# Substitutions in a minibinder against a GntR-family regulator

The target is a GntR-family DNA-binding transcriptional regulator from Alphaproteobacteria.

Target sequence: MITETTNSSRGRSAPSPDEKLPAYRRIADILGDAIRDGRLPAGALIKVSDAAVVFESSRSPIKQAFQILLDDGLLYPHDGQGFIVGQPQPVNRATLSRELLGLDAAPLTSSVQDDLYFKLEHDLILSSISGPARLNELALARHYNIGRSTIRELIFRAQTVGIVERASGKSWRIVPFDVERCRNLYDLRILLEPAALLQAAPRLPAEKLEQMHQRLVRAVADPMALGVGQLDQLESDLHRDLLSYCTNIEIPEALIRTSPTYICGKHVQVALSDSPTIETFLHDHLEIIEHLRAGQPDTAAELLRGHLDRSRDQIIGKLREFLRLPARTNRLPGFGNNG

Starting binder sequence: MSKKEKKKKLIKILEKLIKEIEEKLAKGDYDKEVVEFFLQAIEDVLEEFSSKGSLAYYYYEGIQWKFDEDLSPNKKILKMLLKFLQYWAKSLKS

Predicted complex (target, then binder):
């Protein structure tokens, strides 16, 4: 989700919000370049499983990337157990490696890891509703079919947003997100966010407000095509980016600890709902933004308060509904209790 | 096919599925095989008309998860699929 870029040779001025390609496209480009450049020679046999290890990726984006390369004529099927680079010919024993693909110098950091992180975040949130559990890194790595260094990085991302914490020793624990905590954090947001919006409104650049508005207009036009990362952007627009223009810097700082509410809300609205409820979310956000555009920040603040109040009640209702499900359904491999 | 043509085709497919589920519900015909048929049909629609990672996919996967884990009666699963398809079709017409 962070739009600021972080490989060792890149500047900090951040790529544009839409610069990231889907994971499968980036993998296809990297492999395609290696094939076209001769680094992965004609006749090399490559398998989905080997590429998944090398790219530290699940199999789905690898399969999609291989399909692109097959459609482009850069791969050819080999007896159904792999693909041969280029045209049919005797198997070459060249192998995929991170060095051959240049992944250490230009790591695959964008949409593949973001997709994996979203899946992990989702599973962690569902588990956090049931109470504390310990994280088993090795079981998670096997479950997602990724390397241990990758799963550790993803768990660290989860720590920074407050859904996991260090347990005693070097293990990790899911932070519970129960009904009481949800209510308390929403009550804090209800107290602080409308005030922050009022302070932020005079300072919000017109260009930023227009960008936020356009994202909402596009989302309302086709809600079911909306991606989960676009949902993250819409949440961030209103509840983080807009409010960061608040003159009292202590308010945005205090709001950071409420991050689990909107992270959980995203997953609850999408994964746990008996029916689509995204339309209310989108229209609430749009109405707030449109009143800000009309120079009516007092009305926008009251709309935000109402939105938060309804969201709190909706999420609490969904959490209670989820808690009535059989316990086995909110567990993942690697969440076993070791103590 | 143009974006508008794809959208019209999708709406027609969704409306057909809606009618078929309504008929099954009216007849009380909602055994496991009926639910599996509609889950597969909707997955095929998603593969043709939606991106992985879209909200449409996530709503469908949530319903399928509830079915696979026996978390809701078959009748309720069909009602959830119906509500999902109705919302999807409505959102495309706006």
């Amino acid at each position: 989700m962070i739009t600021e870029t972080t490989n060792s040779s890149r500047g900090r001025s951040a790529p544009s919000p839409d610069e990231k390609l889907p994971a499968y496209r980036r993998i296809a480009d990297i492999l395609g370049d290696a094939i076209r450049d001769g680094r992965l020679p004609a006749g090399a046999l490559i398998k989905v499983s080997d590429a998944a290890v090398v790219f530290e990726s699940s199999r789905s984006p690898i399969k999609q990337a291989f399909q692109i390369l097959l459609d482009d004529g850069l791969l050819y099927p080999h007896d159904g157990q792999g693909f041969i680079v280029g045209q049919p010919q005797p198997v070459n024993r060249a192998t995929l490696s991170r060095e051959l693909l240049g992944l250490d110098a230009a790591p695959l950091t964008s949409s593949v890891q973001d997709d994996l992180y979203f899946k992990l975040e989702h599973d962690l949130i569902l588990s956090s509703i049931s109470g504390p559990a310990r994280l088993n890194e090795l079981a998670l790595a096997r479950h997602y079919n990724i390397g241990r260094s990758t799963i550790r990085e993803l768990i660290f991302r989860a720590q920074t947003v407050g859904i996991v914490e260090r347990a005693s020793g070097k293990s990790w624990r899911i932070v519970p997100f129960d009904v009481e905590r949800c209510r308390n954090l929403y009550d804090l947001r209800i107290l602080l966010e409308p005030a922050a919006l009022l302070q932020a409104a005079p300072r919000l650049p017109a260009e930023k407000l227009e960008q936020m508005h356009q994202r909402l207009v596009r989302a309302v036009a086709d809600p079911m095509a909306l991606g989960v990362g676009q949902l993250d952007q819409l949440e961030s627009d209103l509840h983080r980016d807009l409010l960061s223009y608040c003159t009292n810097i202590e308010i945005p700082e205090a709001l950071i600890r409420t991050s689990p509410t909107y992270i959980c809300g995203k997953h609850v609205q999408v994964a746990l709902s008996d029916s689509p409820t995204i339309e209310t979310f989108l229209h609430d956000h749009l109405e707030i933004i449109e009143h800000l555009r009309a120079g009516q920040p007092d009305t926008a603040a009251e709309l935000l308060r109402g939105h938060l109040d309804r969201s709190r009640d909706q999420i609490i209702g969904k959490l209670r509904e989820f808690l009535r499900l059989p316990a086995r359904t909110n567990r993942l491999p690697g969440f076993g209790n070791n103590g | 096919m143009s974006k508008k043509e794809k959208k019209k085709k999708l709406i027609k497919i969704l409306e057909k599925l809606i009618k078929e589920i309504e008929e099954k519900l009216a007849k009380g015909d909602y055994d496991k095989e009926v639910v599996e048929f509609f889950l597969q049909a909707i997955e095929d629609v998603l593969e043709e008309f939606s991106s992985k990672g879209s909200l449409a996919y996530y709503y469908y996967e949530g319903i399928q998860w509830k079915f696979d884990e026996d978390l809701s009666p078959n009748k309720k699963i069909l009602k959830m699929l119906l509500k999902f398809l109705q919302y999807w079709a409505k959102s495309l017409k706006s």

All structures and outcomes below are computed from a structural model, so they are plausible predictions that no measurement has confirmed.

## 1. Leu55 to Pro

Changing binder Leu55 to Pro makes predicted binding much weaker, and the starting design is kept. In helix 3, Leu55 rests against target Leu226, Leu231 and Ile278, and its backbone hydrogen-bonds to that of Leu226. The mutant cannot be placed reliably on the target. Proline lacks an amide hydrogen and restricts the backbone, so it probably disrupts this pairing.

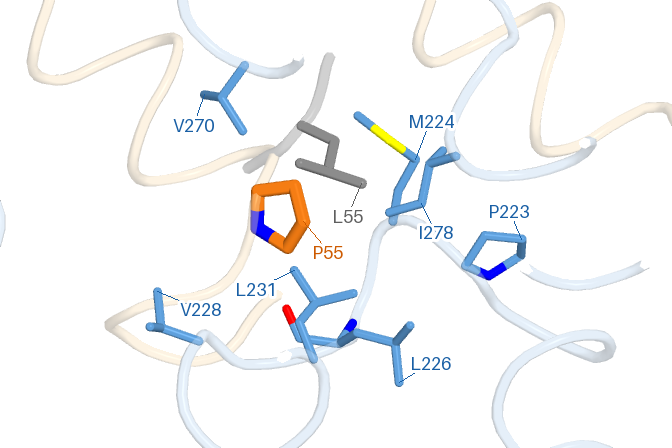
Leu55 to Pro, with the old side chain in gray, the new in orange, and target residues including Leu226, Leu231 and Ile278 in blue. Dashes in these pictures mark polar contacts in a single prediction; only those that persist from model to model count as bonds in the text.

## 2. Leu55 to Ile

With binder Leu55 changed to Ile, predicted binding is essentially unchanged, so Leu stays. Isoleucine preserves the backbone bond and packing with target Leu226, while trading Leu231 and Ile278 for Met224 and Val270. This hydrophobic patch seems to accept more than one side-chain shape.

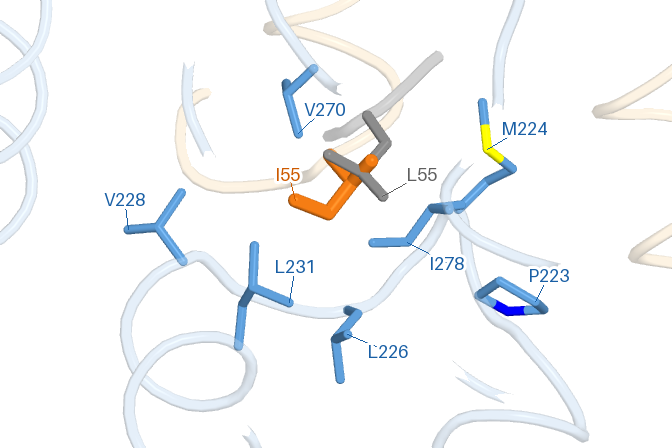
Leu55 to Ile among target Met224, Leu226, Leu231, Val270 and Ile278.

## 3. Lys52 to Arg

The binder substitution Lys52 to Arg improves predicted binding and is carried forward. The loop lysine has no consistent target partner, and arginine only grazes target Asp115. Its guanidinium group suits a carboxylate, but so faint a contact hardly explains the gain.

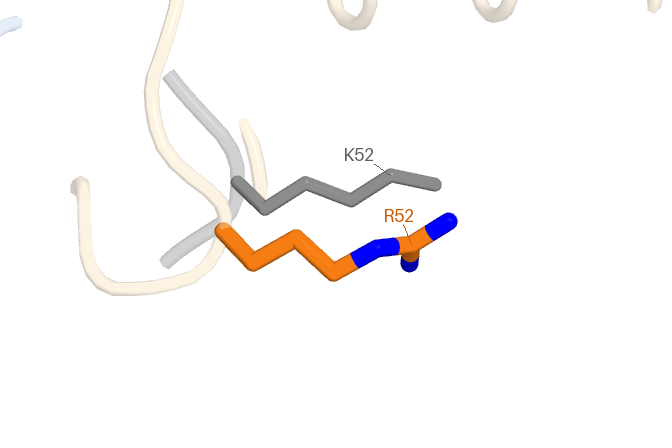
Lys52 to Arg, with no target residue near enough to be drawn.

## 4. Tyr58 to Glu and Glu69 to Arg

Combining Tyr58 to Glu with Glu69 to Arg in the binder reduces predicted binding relative to the best design so far, and neither is kept. Tyr58 hydrogen-bonds to target Asp115 and lies against Phe118, Val228 and Val270. Glutamate retains that packing but brings a negative charge near Asp115.

Binder position 69 loses a backbone hydrogen bond to target Arg328 and only brushes Thr329 and Leu332. Charge repulsion at position 58 is a plausible cause, though either substitution could contribute.

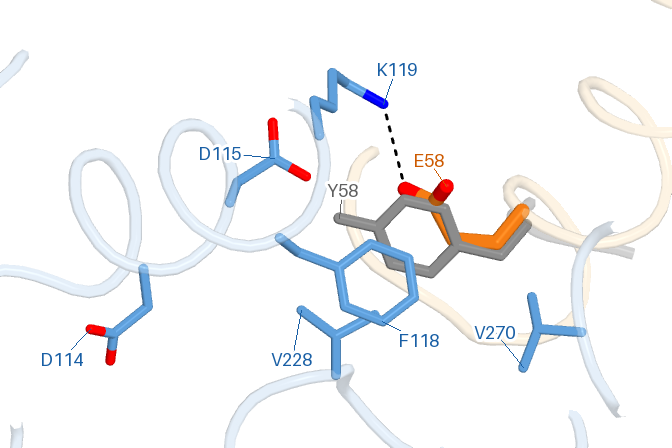
Tyr58 to Glu beside target Asp115, Phe118, Val228 and Val270.

## 5. Phe84 to Tyr

When binder Phe84 changes to Tyr, predicted binding is stronger, and this mutant becomes the best design so far. Either ring, projecting from helix 4, leans on target Met224. The added hydroxyl makes no new target contact, leaving the improvement unexplained.

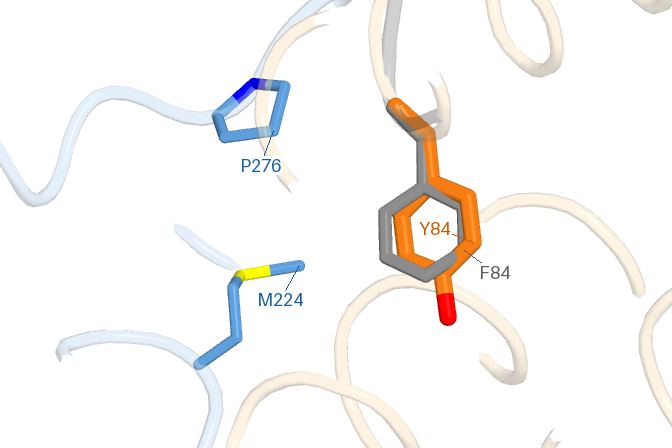
Phe84 to Tyr near target Met224 and Pro276, with the old binder superimposed on the new pose.

## 6. Ser51 to Leu and Tyr58 to Ala

Binder Ser51 to Leu and Tyr58 to Ala together improve predicted binding, and both are retained. Leu51 reaches from the loop to target Ala225, where serine had no lasting contact. Ala58 still touches target Phe118 but gives up Val228, Val270 and the hydrogen bond to Asp115.

Binder Arg52 now forms a salt bridge with target Asp115. A small, uncharged residue at 58 may make room for this pairing, although the two substitutions' effects cannot be separated.

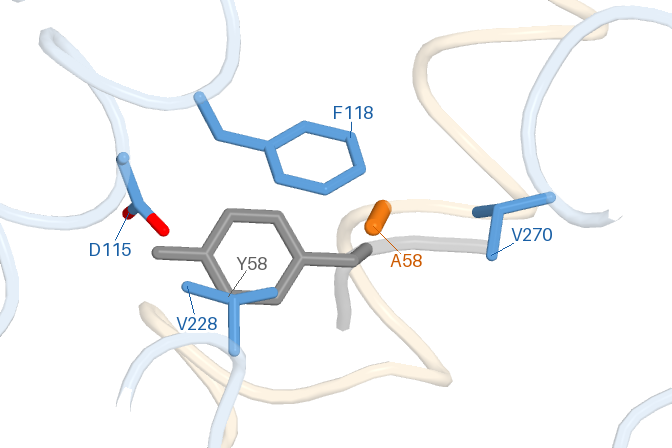
Tyr58 to Ala with target Asp115, Phe118, Val228 and Val270.

## 7. Tyr57 to Asn and Gly62 to Ser

The mutant carrying Tyr57 to Asn and Gly62 to Ser has weaker predicted binding and is set aside. Binder Gly62 only skims target Ala271, whereas serine hydrogen-bonds to Ser273 and the Val270 backbone. However, Asn57 loses the tyrosine's packing against target Asp115.

Binder Arg52 also loses its salt bridge, and binder Tyr59 lets go of target Met224 and the Thr277 backbone. The new hydrogen bonds apparently do not repay these losses.

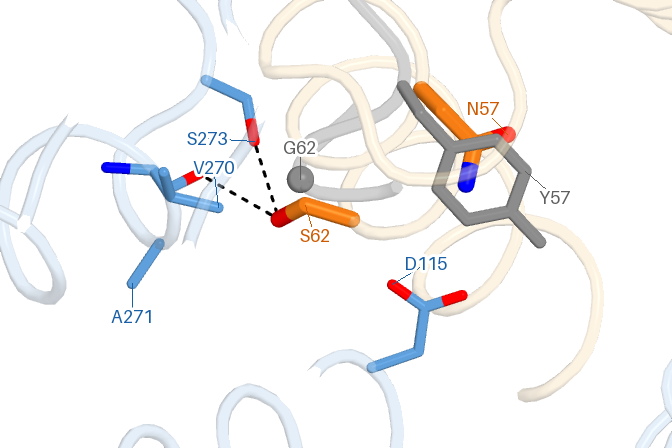
Tyr57 to Asn and Gly62 to Ser with target Asp115, Val270, Ala271 and Ser273.

## 8. Glu43 to Tyr and Met80 to Ile

Changing binder Glu43 to Tyr and Met80 to Ile leaves predicted binding about the same, so neither is adopted. In helix 2, Glu43 touches target Arg59 and hydrogen-bonds to its backbone, while tyrosine finds no stable partner. Ile80 sits against target Asp274, as methionine does. The Glu43 contacts seem dispensable here, unless Ile80 offsets their loss.

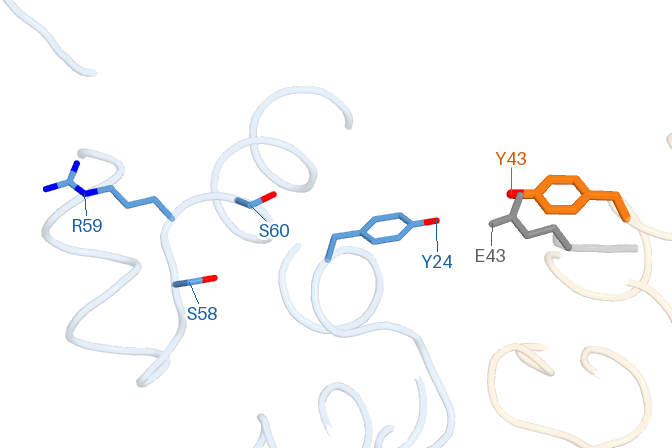
Glu43 to Tyr near target Tyr24, Ser58, Arg59 and Ser60.

## 9. Glu47 to Lys

After binder Glu47 changes to Lys, predicted binding is effectively unchanged, and Glu remains. Contact with target Ser58 disappears, while packing appears elsewhere, including binder Trp65 against target Phe322. Tolerance of a charge reversal suggests that this helix 2 position contributes little.

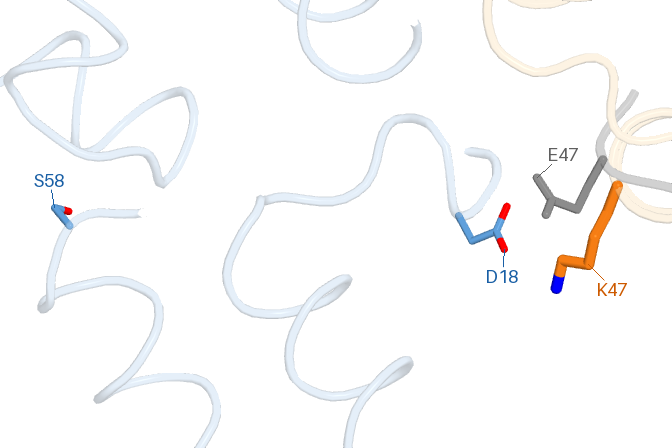
Glu47 to Lys with target Asp18 and Ser58.

## 10. Ser54 to Asn

Binder Ser54 to Asn makes no clear difference to predicted binding and is not carried forward. Both residues touch target Ala225, and asparagine adds a hydrogen bond to its backbone and packing against Leu226. The new bond may merely replace one with water.

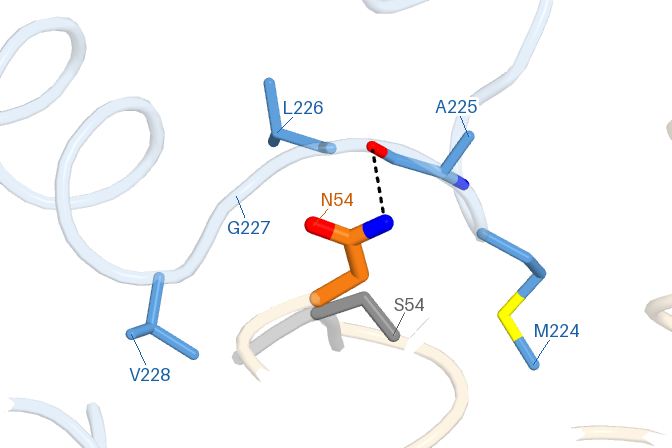
Ser54 to Asn alongside target Met224 through Val228.

## 11. Leu55 to Glu and Gln64 to Ile

Pairing binder Leu55 to Glu with Gln64 to Ile greatly reduces predicted binding, and the best design so far stands. Glu55 keeps the backbone bond to target Leu226, but lodges a carboxylate among Met224, Leu226 and Ile278. Ile64 settles against target Arg59, which glutamine scarcely reaches. The salt bridge from binder Arg52 to target Asp115 is lost.

Stripping water from a charge in a hydrophobic patch is costly, making Glu55 the likelier cause, though it is not tested alone.

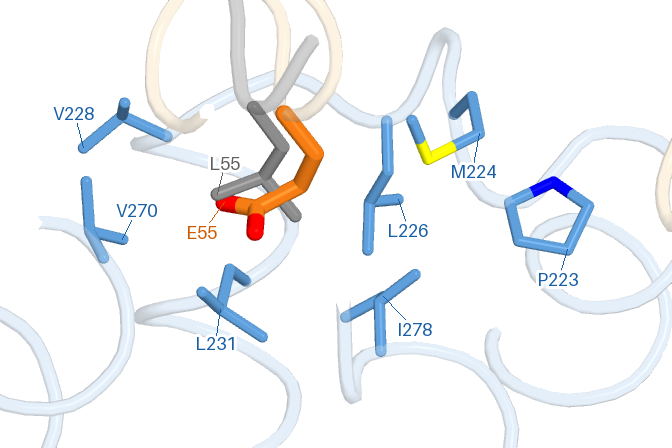
Leu55 to Glu among target Met224, Leu226, Leu231 and Ile278.

## 12. Gly53 to Ser

With binder Gly53 changed to Ser, predicted binding is weaker, so glycine stays. Both residues hydrogen-bond to target Asp115 and the Val228 backbone, and binder Glu43 even gains salt bridges to target Arg59 and Lys63. The contacts do not account for the decline. Perhaps this loop needs a backbone shape that glycine adopts more easily.

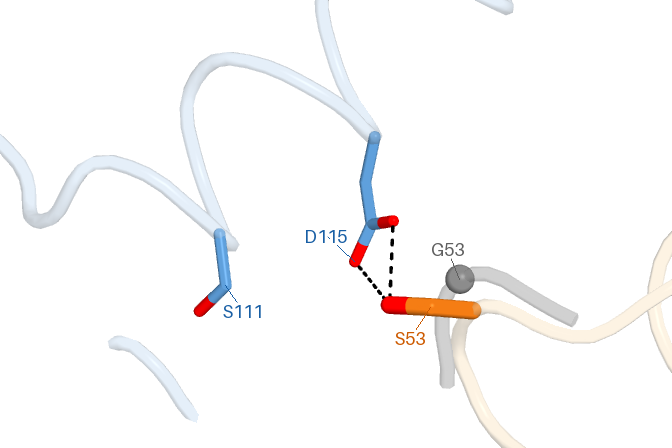
Gly53 to Ser near target Ser111 and Asp115.

## 13. Ser54 to Thr and Leu55 to Met

Binder Ser54 to Thr and Leu55 to Met jointly strengthen predicted binding, and both enter the best design so far. Thr54 maintains contact with target Ala225. Met55 preserves the backbone bond and packing with target Leu226, and exchanges Ile278 for Met224 and Leu231.

Binder Tyr59 picks up target Ile278 and a hydrogen bond to Thr277, while binder Leu51 leaves target Ala225. Flexible methionine may fit the patch better, but the credit belongs to the pair.

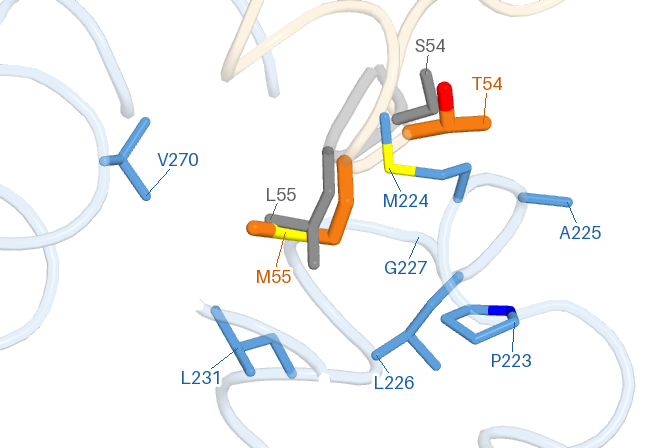
Ser54 to Thr and Leu55 to Met with target Met224, Ala225, Leu226 and Leu231.

## 14. Glu43 to Tyr and Ala56 to Val

For binder Glu43 to Tyr with Ala56 to Val, predicted binding is reduced, and both are dropped. Tyr43 loses the contacts with target Ser58 and Arg59. Val56 retains alanine's backbone bond and packing with target Met224, but the binder shifts and its Ser91 leaves target Pro223. Since Tyr43 is tolerated in mutant 8, valine's bulk is the likelier problem, though that comparison involves other sequence differences.

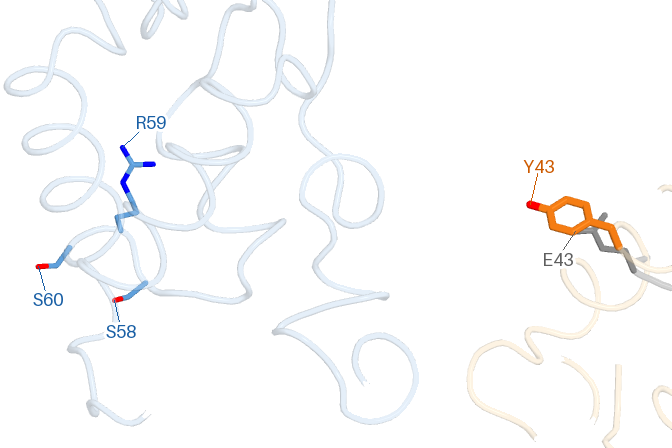
Glu43 to Tyr beside target Ser58, Arg59 and Ser60.

## The final design

Mutant 13 is the best overall, with much stronger predicted binding than the start. It carries Ser51 to Leu, Lys52 to Arg, Ser54 to Thr, Leu55 to Met, Tyr58 to Ala and Phe84 to Tyr.

Final binder sequence: MSKKEKKKKLIKILEKLIKEIEEKLAKGDYDKEVVEFFLQAIEDVLEEFSLRGTMAYAYYEGIQWKFDEDLSPNKKILKMLLKYLQYWAKSLKS

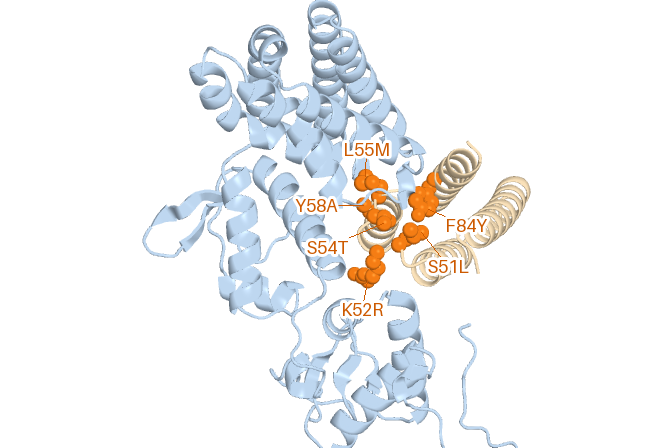
The final complex, with the target in pale blue, the binder in pale orange, and side chains that differ from the start as orange spheres.

## What this target wants from a binder

The predictions favor backbone pairing of binder Gly53, Met55 and Ala56 with target Val228, Leu226 and Met224, respectively, surrounded by hydrophobic packing. Binder aromatics Tyr59, Tyr84, Tyr87 and Trp88 gather around target Met224, while binder Trp65 covers a patch including target His122, Leu126 and Phe322. Of these aromatic positions, only 84 is varied, and it prefers Tyr to Phe.

On the binder, the predictions favor glycine at 53, a hydrophobic side chain such as Met, Leu or Ile at 55, and arginine at 52 facing target Asp115. Paired substitutions more tentatively support Leu51, Thr54, Tyr57 and small residues at 56 and 58.

They disfavor proline at 55 and probably negative charge at 55 or 58. Extra hydrogen bonds do not reliably improve predicted binding, particularly when established contacts are lost along the way.